Client: What is the target, and how does the starting design sit on it?

Consultant: The target is a diguanylate cyclase from Paenibacillus, possibly just one domain. The 75-residue helical minibinder finds no reliable position on it. Nothing here has been made or assayed, so all structures and outcomes are predictions.

Client: Here is the target: MNEQPNKRRFFRLKLQRPLGAELRMVGVHDSHTVTRTMKTALLDLSAGGARFIATGPLPDEKHLLVELRFTALGRDYKPLGVIVRTVDTGGHPQYCAQFSLDEQDTATLASVINQLSIKLRRSPVLSSCSFVPEEELEGLGPF

And the starting binder: NKEEEKIEEAEMLIDFMKGLVYLIAQTDDKEEIKYLVKKFNFLKKRVKKLTDNPEIKEELKEVEEALKKVMKKKQ

The two are predicted to dock like this:
């Protein structure tokens, strides 16, 4: 039986300059899991999720809840998601988060991602976004 | 196969809802609480649409009770 998945839900923007994001963790099984922040760098972004480099390892918990806060085109976004995959690269750890947004938040995020994709054709970096500064790129390792 | 995938997704969404309850407990900002409760209710609807599995229904009731307890403490 040939079960074809439904059409793709979201355009995925690949970012040549990583987009800086502040990750906040919320654990559910550790009584002392606190909301800690960690700098991360987004490598791709869609209204349905993101792939990013973390500056340190995330807790090995099933369905770790995270909030990824970043600035795009002058506005702050903080989608909530769950870590669904670890990507081993031999360097800094990479993770994939899956967002779960209602229809309005999904449309808002998808719209800004589309606008961002258009603007990035003219310039790979925009001051209205939280792109990782040039001097911080070496700290991410190869990617 | 398909029912197992729906149950796995429902469990992930319920874990997400548990995290929302935790975030709500951590804040006194009325606007942030409203936003987080809205997301909680959205996810609740998605879980109910995914499956009628009785274990999932019980887990959903437990997380709803956890939210009620947190909201009472904020009064």
């Amino acid at each position: 039986m040939n079960e074809q998945p439904n059409k793709r839900r979201f355009f995925r923007l690949k970012l040549q300059r990583p987009l800086g994001a502040e990750l906040r963790m919320v654990g559910v099984h550790d009584s002392h899991t606190v909301t800690r922040t960690m700098k991360t760098a987004l490598l791709d972004l869609s209204a349905g999720g993101a792939r990013f480099i973390a500056t340190g390892p995330l807790p090995d918990e099933k369905h770790l809840l995270v909030e990824l806060r970043f600035t795009a085109l002058g506005r702050d976004y903080k989608p909530l998601g769950v870590i669904v995959r670890t990507v081993d690269t031999g360097g800094h750890p990479q993770y994939c988060a899956q967002f779960s947004l209602d229809e309005q938040d999904t449309a808002t995020l998808a719209s800004v991602i589309n606008q961002l994709s258009i603007k990035l054709r003219r310039s790979p970096v925009l001051s209205s976004c939280s792109f990782v500064p040039e001097e911080e790129l070496e700290g991410l390792g190869p990617f | 196969n398909k029912e197992e995938e729906k149950i796995e997704e429902a469990e992930m969404l319920i874990d997400f809802m548990k995290g929302l309850v935790y975030l709500i407990a951590q804040t006194d900002d009325k606007e942030e609480i409203k936003y987080l409760v809205k997301k909680f209710n959205f996810l609740k609807k998605r879980v109910k649409k995914l499956t009628d599995n009785p274990e999932i229904k019980e887990e959903l009731k437990e997380v709803e009770e956890a939210l009620k307890k947190v909201m009472k403490k904020k009064q």

What does arginine in place of Leu23, in the binder's first helix, do?

Consultant: Leu23 has no dependable contacts to begin with. The variant is predicted to bind worse and is dropped. It is also unsettled, so contacts cannot say why.

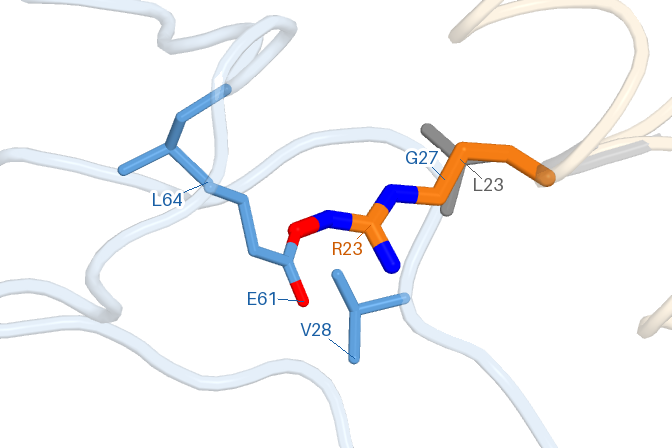
Arginine in place of Leu23 near target Val28 and Leu64, with the old binder overlaid on the new pose, the old side chain gray, the new orange and target residues blue. The close-ups each come from a single predicted structure, whose polar contacts are dashed; the text goes by what most predictions agree on, which may be fewer bonds.

Client: What about leucine in place of Phe16 with tyrosine in place of Leu36, in the second helix?

Consultant: Neither old residue has a defined partner. The pair ranks higher and becomes the best design so far, the base for further trials. The binder now settles, with Leu16 against target Leu65, and Tyr36 resting on target Leu80 and hydrogen bonding to target Glu67. Greasy contact plus a directional bond may fix its position, though the credit cannot be divided.

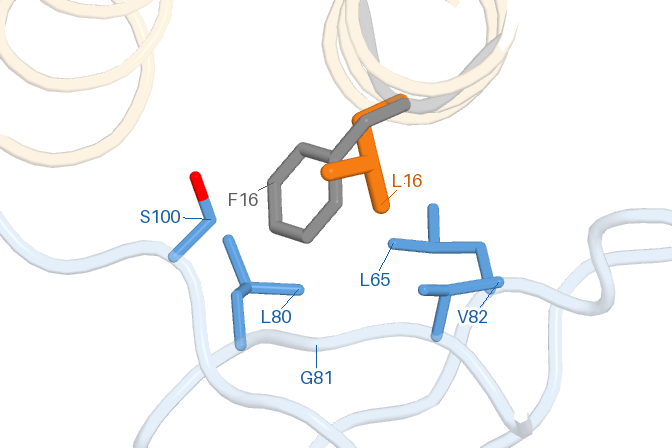
Leucine in place of Phe16, with target Leu65, Leu80 and Val82.

Client: And histidine in place of Gly19 with isoleucine in place of Phe42?

Consultant: Gly19 grazes target Val26 and Leu65, while Phe42 lies against target Leu101 and Asp102. Predicted affinity is far lower, and the binder loses its defined position. A polar ring may suit that greasy patch poorly, or isoleucine may fail to replace the flat phenyl ring.

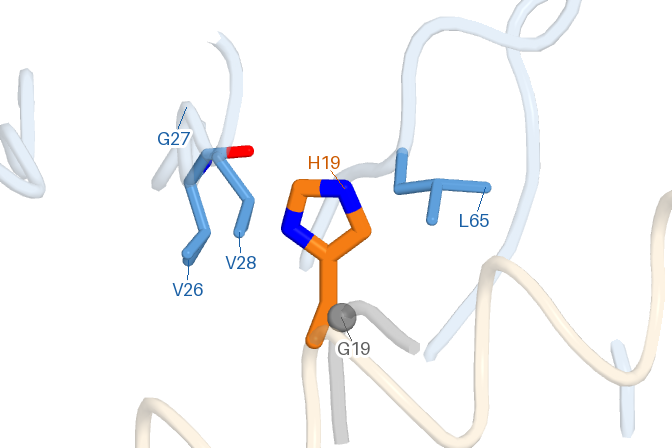
Histidine in place of Gly19, with target Val26 and Leu65.

Client: Suppose we put asparagine in place of Glu11, glutamine in place of Asp15 and histidine in place of Leu16?

Consultant: Glu11 brushes target Lys62 and His63, Asp15 hydrogen bonds to that histidine, and Leu16 meets target Leu65. This comes out far behind in the prediction, with no trustworthy placement. Making a hydrophobic contact polar at position 16 is a plausible cause, but it is not isolated.

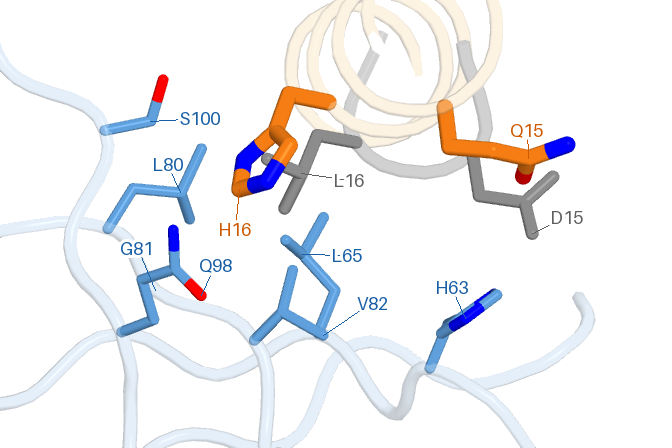
Histidine in place of Leu16 and glutamine in place of Asp15, with target His63, Leu65 and Val82.

Client: How about phenylalanine in place of Gly19?

Consultant: Glycine, with no side chain, only skims target Val26 and Leu65. The variant is predicted to bind better and is carried forward. Phe19 spreads across target Met25, Val26, Leu65, Val66, Glu67 and Leu80, although Asp15 loses its packing with target His63, and Leu23 with target Val26. The nonpolar ring probably fills an empty, largely hydrophobic space on the target's strands.

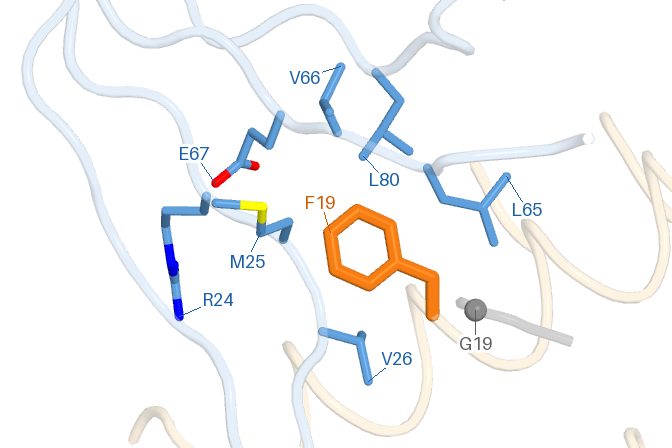
Phenylalanine in place of Gly19, with target Met25, Val26, Leu65, Val66 and Leu80.

Client: What of alanine in place of Glu8, phenylalanine in place of Leu23 and isoleucine in place of Phe42?

Consultant: Glu8 has no lasting partner, Leu23 lightly touches target Arg24, Glu67 and Leu80, and Phe42 covers target Leu101 and Asp102. The trio scores far below the best design so far and has no stable placement. Isoleucine at 42 has now accompanied two such collapses, though crowding at 23 could also contribute.

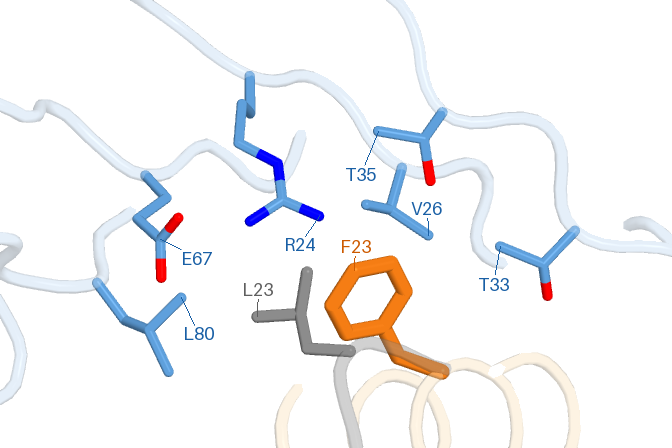
Phenylalanine in place of Leu23, with target Arg24, Glu67 and Leu80.

Client: Take glutamate in place of Gln26, asparagine in place of Lys39 and arginine in place of Lys45.

Consultant: Gln26 hydrogen bonds to target Thr35, Lys39 forms salt bridges with target Asp102 and Asp105, and Lys45 makes no regular contact. Predicted affinity is far higher, so all three stay. The new residues touch little, with only Asn39 grazing target Ser100 and Asp105. However, binder Lys38 takes over both aspartates, and binder Tyr35 hydrogen bonds to the backbone of target Lys78. The second helix may be seating better, but no single substitution can claim that.

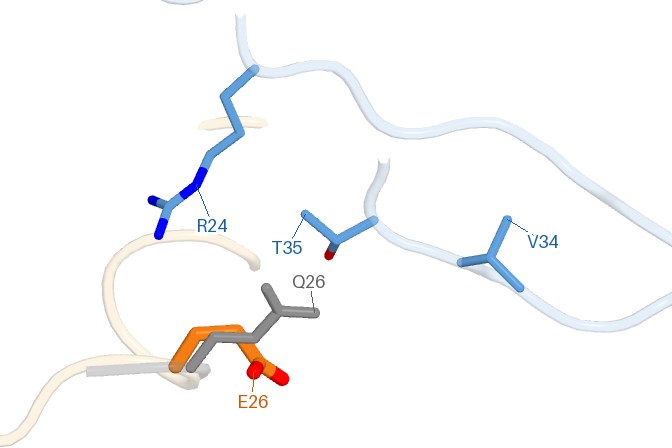
Glutamate in place of Gln26, with target Arg24, Val34 and Thr35.

Client: And leucine in place of Tyr22 with phenylalanine in place of Leu43?

Consultant: Tyr22 leans on target Val26 and Thr33, and Leu43 just reaches target Ser100. The pair comes out ahead in the prediction and is kept. Leu22 lies along target Thr33, Val34 and Thr35, Phe43 meets target Leu80 and Ser100, and Glu26 now touches target Val34. Leu16 parts from target Val82, and Arg46 loses a hydrogen bond to target Ser100. Less bulk on one helix and more on the other may improve the fit.

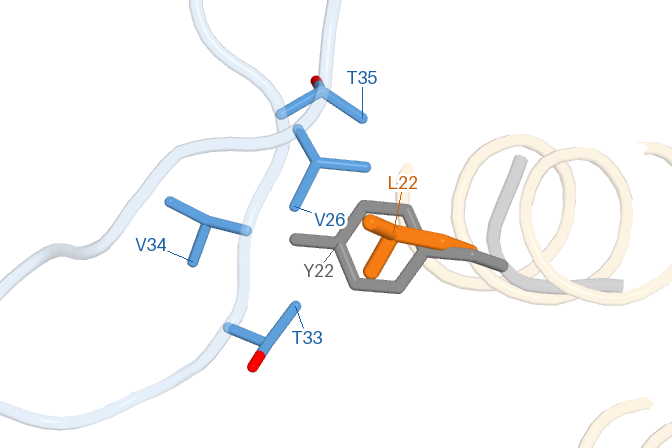
Leucine in place of Tyr22, with target Val26, Thr33, Val34 and Thr35.

Client: What happens with lysine in place of Met12, asparagine in place of Phe42 and glutamate in place of Ala66?

Consultant: Met12 touches target His63 and Val82, Phe42 sits on target Leu101 and Asp102, and Ala66, in the third helix, has no partner. The variant ranks lower and is set aside. Lys12 retains only the valine, Asn42 trades the ring's packing for a hydrogen bond to target Asp102, and Asn39 slips off target Leu80. One polar bond probably cannot repay the lost surface.

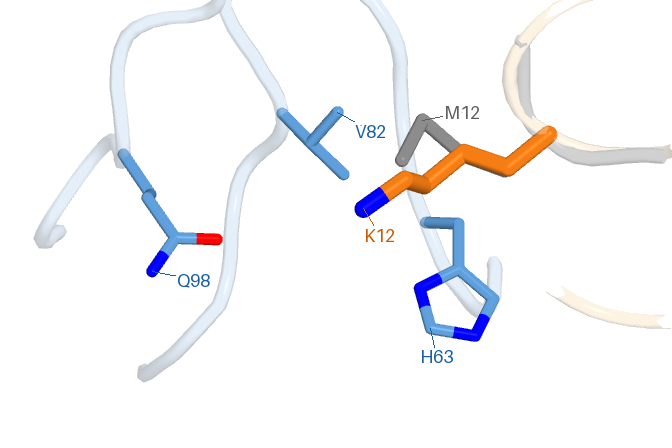
Lysine in place of Met12, with target His63 and Val82.

Client: Consider asparagine in place of Leu20, phenylalanine in place of Leu22 and leucine in place of Lys38.

Consultant: Leu20 rests on target Leu80, Leu22 follows target Thr33 through Thr35, and Lys38 pairs with target Asp102 and Asp105. This is predicted to bind far worse, and its position becomes uncertain. A greasy contact turns polar, bulk returns at 22 and the salt bridges become impossible, so any of them could be responsible.

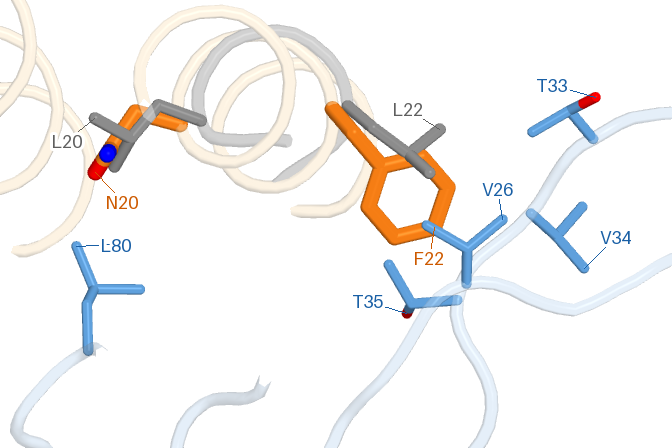
Phenylalanine in place of Leu22 and asparagine in place of Leu20, overlaid on the earlier design's pose, with target Thr33, Val34, Thr35 and Leu80.

Client: What about lysine in place of Leu23?

Consultant: Leu23 lies against target Arg24. The substitution scores far below the best design so far. Lys23 gains a salt bridge to target Glu67 but brings positive charge close to that arginine. Leu22 also loses target Val34 and Thr35, and Glu26 loses target Val34. Repulsion probably disturbs this end of the helix, and with the arginine and phenylalanine trials, it suggests a site for a modest, uncharged side chain.

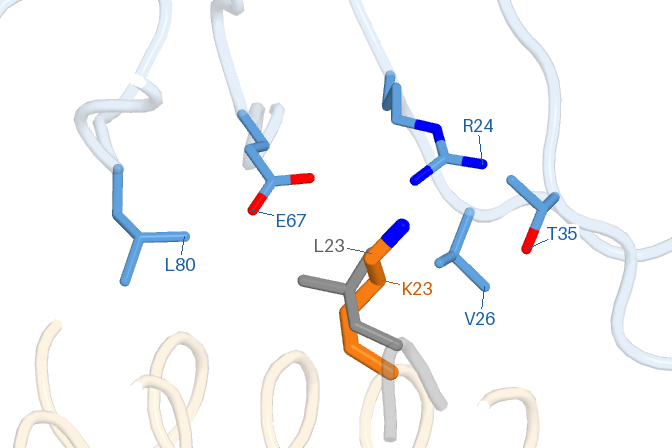
Lysine in place of Leu23, with target Arg24 and Glu67.

Client: And alanine in place of Asp15 with threonine in place of Val70?

Consultant: Asp15 now only brushes target Leu65, and Val70, in the third helix, has no partner. Predicted affinity is about the same, so neither is adopted. Ala15 brushes the same leucine and Thr70 stays out of contact, suggesting that both positions contribute little.

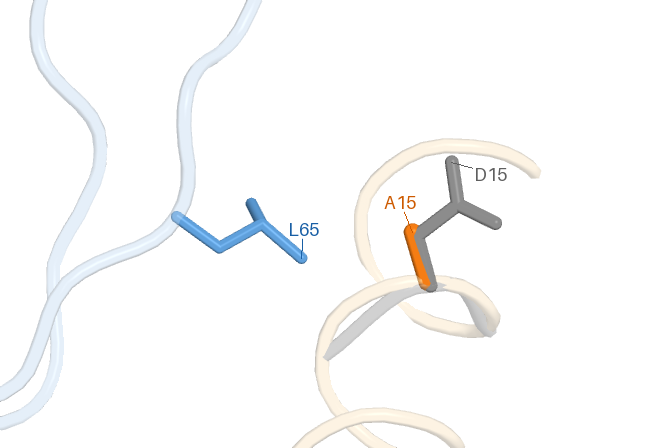
Alanine in place of Asp15, with target Leu65.

Client: How does leucine in place of Phe19 fare with asparagine in place of Lys38?

Consultant: Phe19 spans target Met25, Val26, Leu65, Val66 and Leu80, and Lys38 bridges the target's Asp102 and Asp105. The pair ranks far lower. Leu19 misses the methionine and Leu80, Asn38 holds nothing, and Met12 leaves target Val82. Gains elsewhere, including a salt bridge from Glu32 to target Arg69, do not compensate. Both smaller side chains probably weaken anchors, in unknown shares.

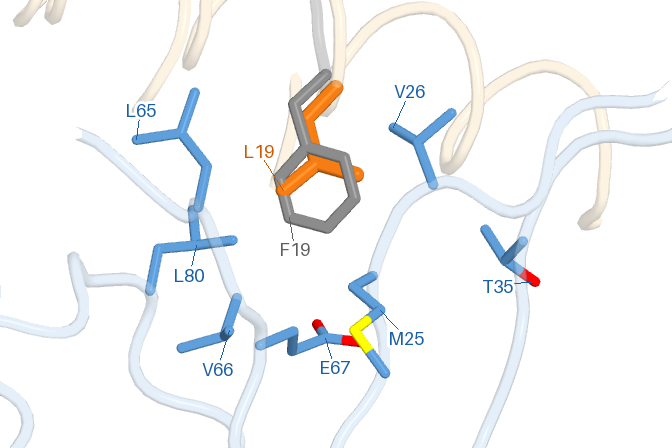
Leucine in place of Phe19, with target Met25, Val26, Leu65, Val66 and Leu80.

Client: What about threonine in place of Glu26?

Consultant: By now Glu26 forms a salt bridge with target Arg24, lies against target Val34 and Thr35, and hydrogen bonds to the latter's side chain and backbone. The variant is predicted to bind worse. Thr26 merely grazes target Arg24 and Thr35, while Leu22 shifts from target Val34 to Val26 and Tyr36 leaves target Lys78. Threonine seems to lack the reach and charge this site favors.

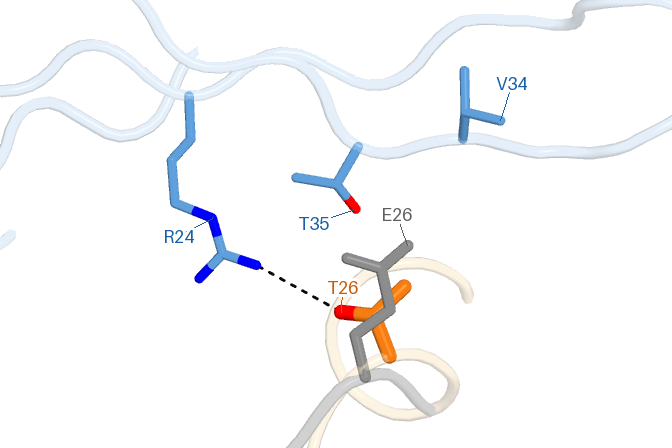
Threonine in place of Glu26, with target Arg24, Val34 and Thr35.

Client: Suppose we use aspartate in place of Leu22, tyrosine in place of Glu26 and histidine in place of Tyr35?

Consultant: Leu22 and Glu26 share the target strand around Val34, with Glu26 also engaging target Arg24, while Tyr35 touches target Lys78 and bonds to its backbone. This comes out far behind in the prediction. Asp22 keeps only target Thr33, Tyr26 still bonds to target Thr35 but forms no salt bridge, and His35 touches the lysine without the backbone bond. The losses probably add up.

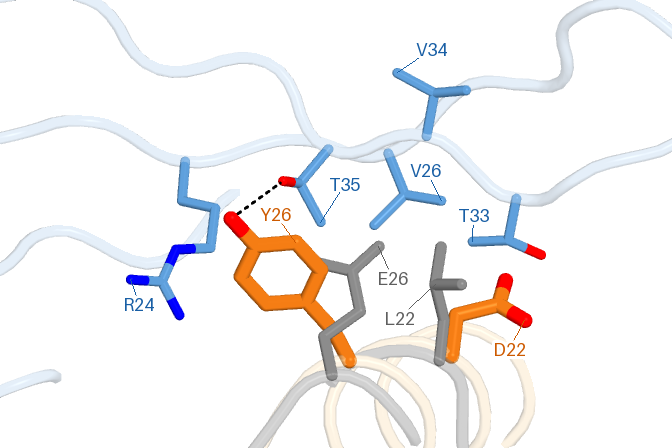
Tyrosine in place of Glu26 and aspartate in place of Leu22, with target Arg24, Thr33, Val34 and Thr35.

Client: And alanine in place of Glu8 by itself?

Consultant: Glu8 currently forms a salt bridge with target Lys62. The variant ranks about level and is not kept. Ala8 has no partner, so the bridge appears dispensable, perhaps because water competes for charges at the rim. That points to positions 23 and 42 for the earlier collapse involving this substitution.

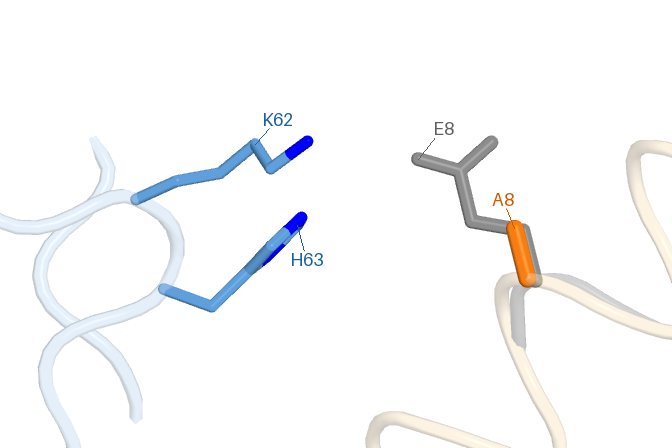
Alanine in place of Glu8, with target Lys62 and His63.

Client: What of glutamate in place of Asn53 with asparagine in place of Lys68?

Consultant: Neither Asn53, in a binder loop, nor Lys68, in the third helix, engages the target. Predicted affinity hardly moves, and the best design so far stands. The replacements also stay clear, which likely explains it.

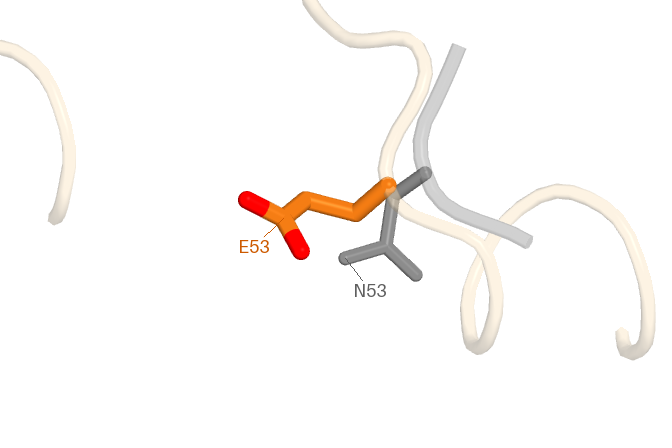
Glutamate in place of Asn53, with no target residue near enough to draw.

Client: How about lysine in place of Met12 with alanine in place of Asp15?

Consultant: Met12 meets target His63 and Val82, and Asp15 skims target Leu65. The pair is predicted to bind about equally and is not adopted. Lys12 keeps the valine contact, perhaps through its hydrocarbon stem, and Ala15 still skims the leucine. This tolerance makes asparagine at 42 the likelier cause of the earlier drop with Lys12.

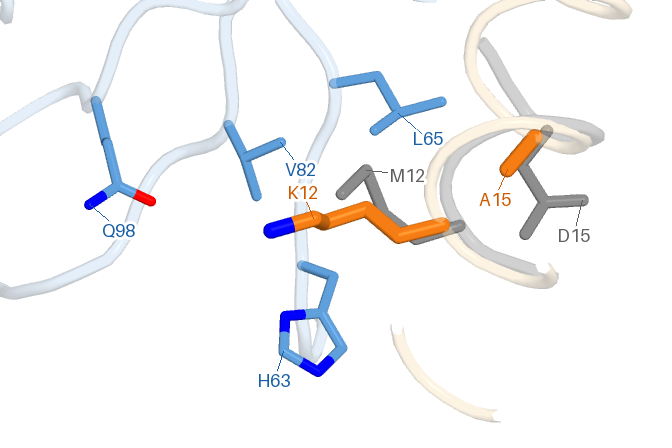
Lysine in place of Met12 and alanine in place of Asp15, with target His63, Leu65 and Val82.

Client: And aspartate in place of Glu31 with glutamate in place of Lys48?

Consultant: Both sit in the second helix without a regular target partner. The variant scores about even and is left aside. Neither replacement finds a partner, and although Glu26 loses touch with target Val34, that contact seems to matter little.

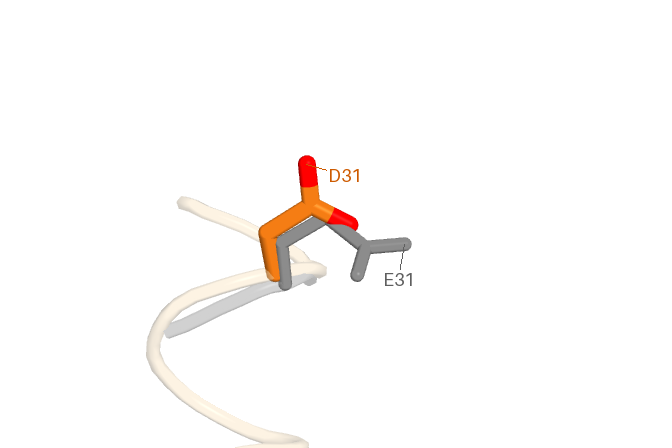
Aspartate in place of Glu31, with no target residue near enough to draw.

Client: Which design is best overall?

Consultant: The one carrying Leu16, Phe19, Leu22, Glu26, Tyr36, Asn39, Phe43 and Arg45. It is predicted to bind far better than the start, with a confidently modelled interface.

Its sequence is: NKEEEKIEEAEMLIDLMKFLVLLIAETDDKEEIKYYVKNFNFFKRRVKKLTDNPEIKEELKEVEEALKKVMKKKQ

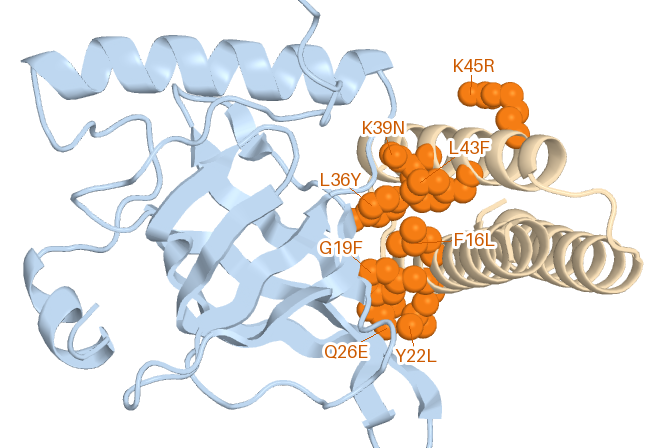
The whole final complex, with the target pale blue, the binder pale orange and side chains that differ from the start as orange spheres.

Client: So what does this target want from a binder?

Consultant: The predictions favor two helices laying a hydrophobic core on the target's strands. Binder Phe19 supplies a large nonpolar ring, with Leu16 on target Leu65, Leu20 and Phe43 on target Leu80, and Phe42 on target Leu101. Leucines suit binder positions 22 and 23.

Around that core, they favor polar groups with enough reach: glutamate at 26 for target Arg24 and Thr35, lysine at 38 for target Asp102 and Asp105, and tyrosines at 35 and 36 for the target's Lys78 backbone and Glu67. Binder positions 8, 12 and 15, and those tried away from the interface, look tolerant.

The clearest things to avoid are positive charge at 23 and a short, neutral residue at 26. Combined substitutions also argue, less firmly, against polar residues in the core, smaller side chains at 19 or 42, and giving up Lys38.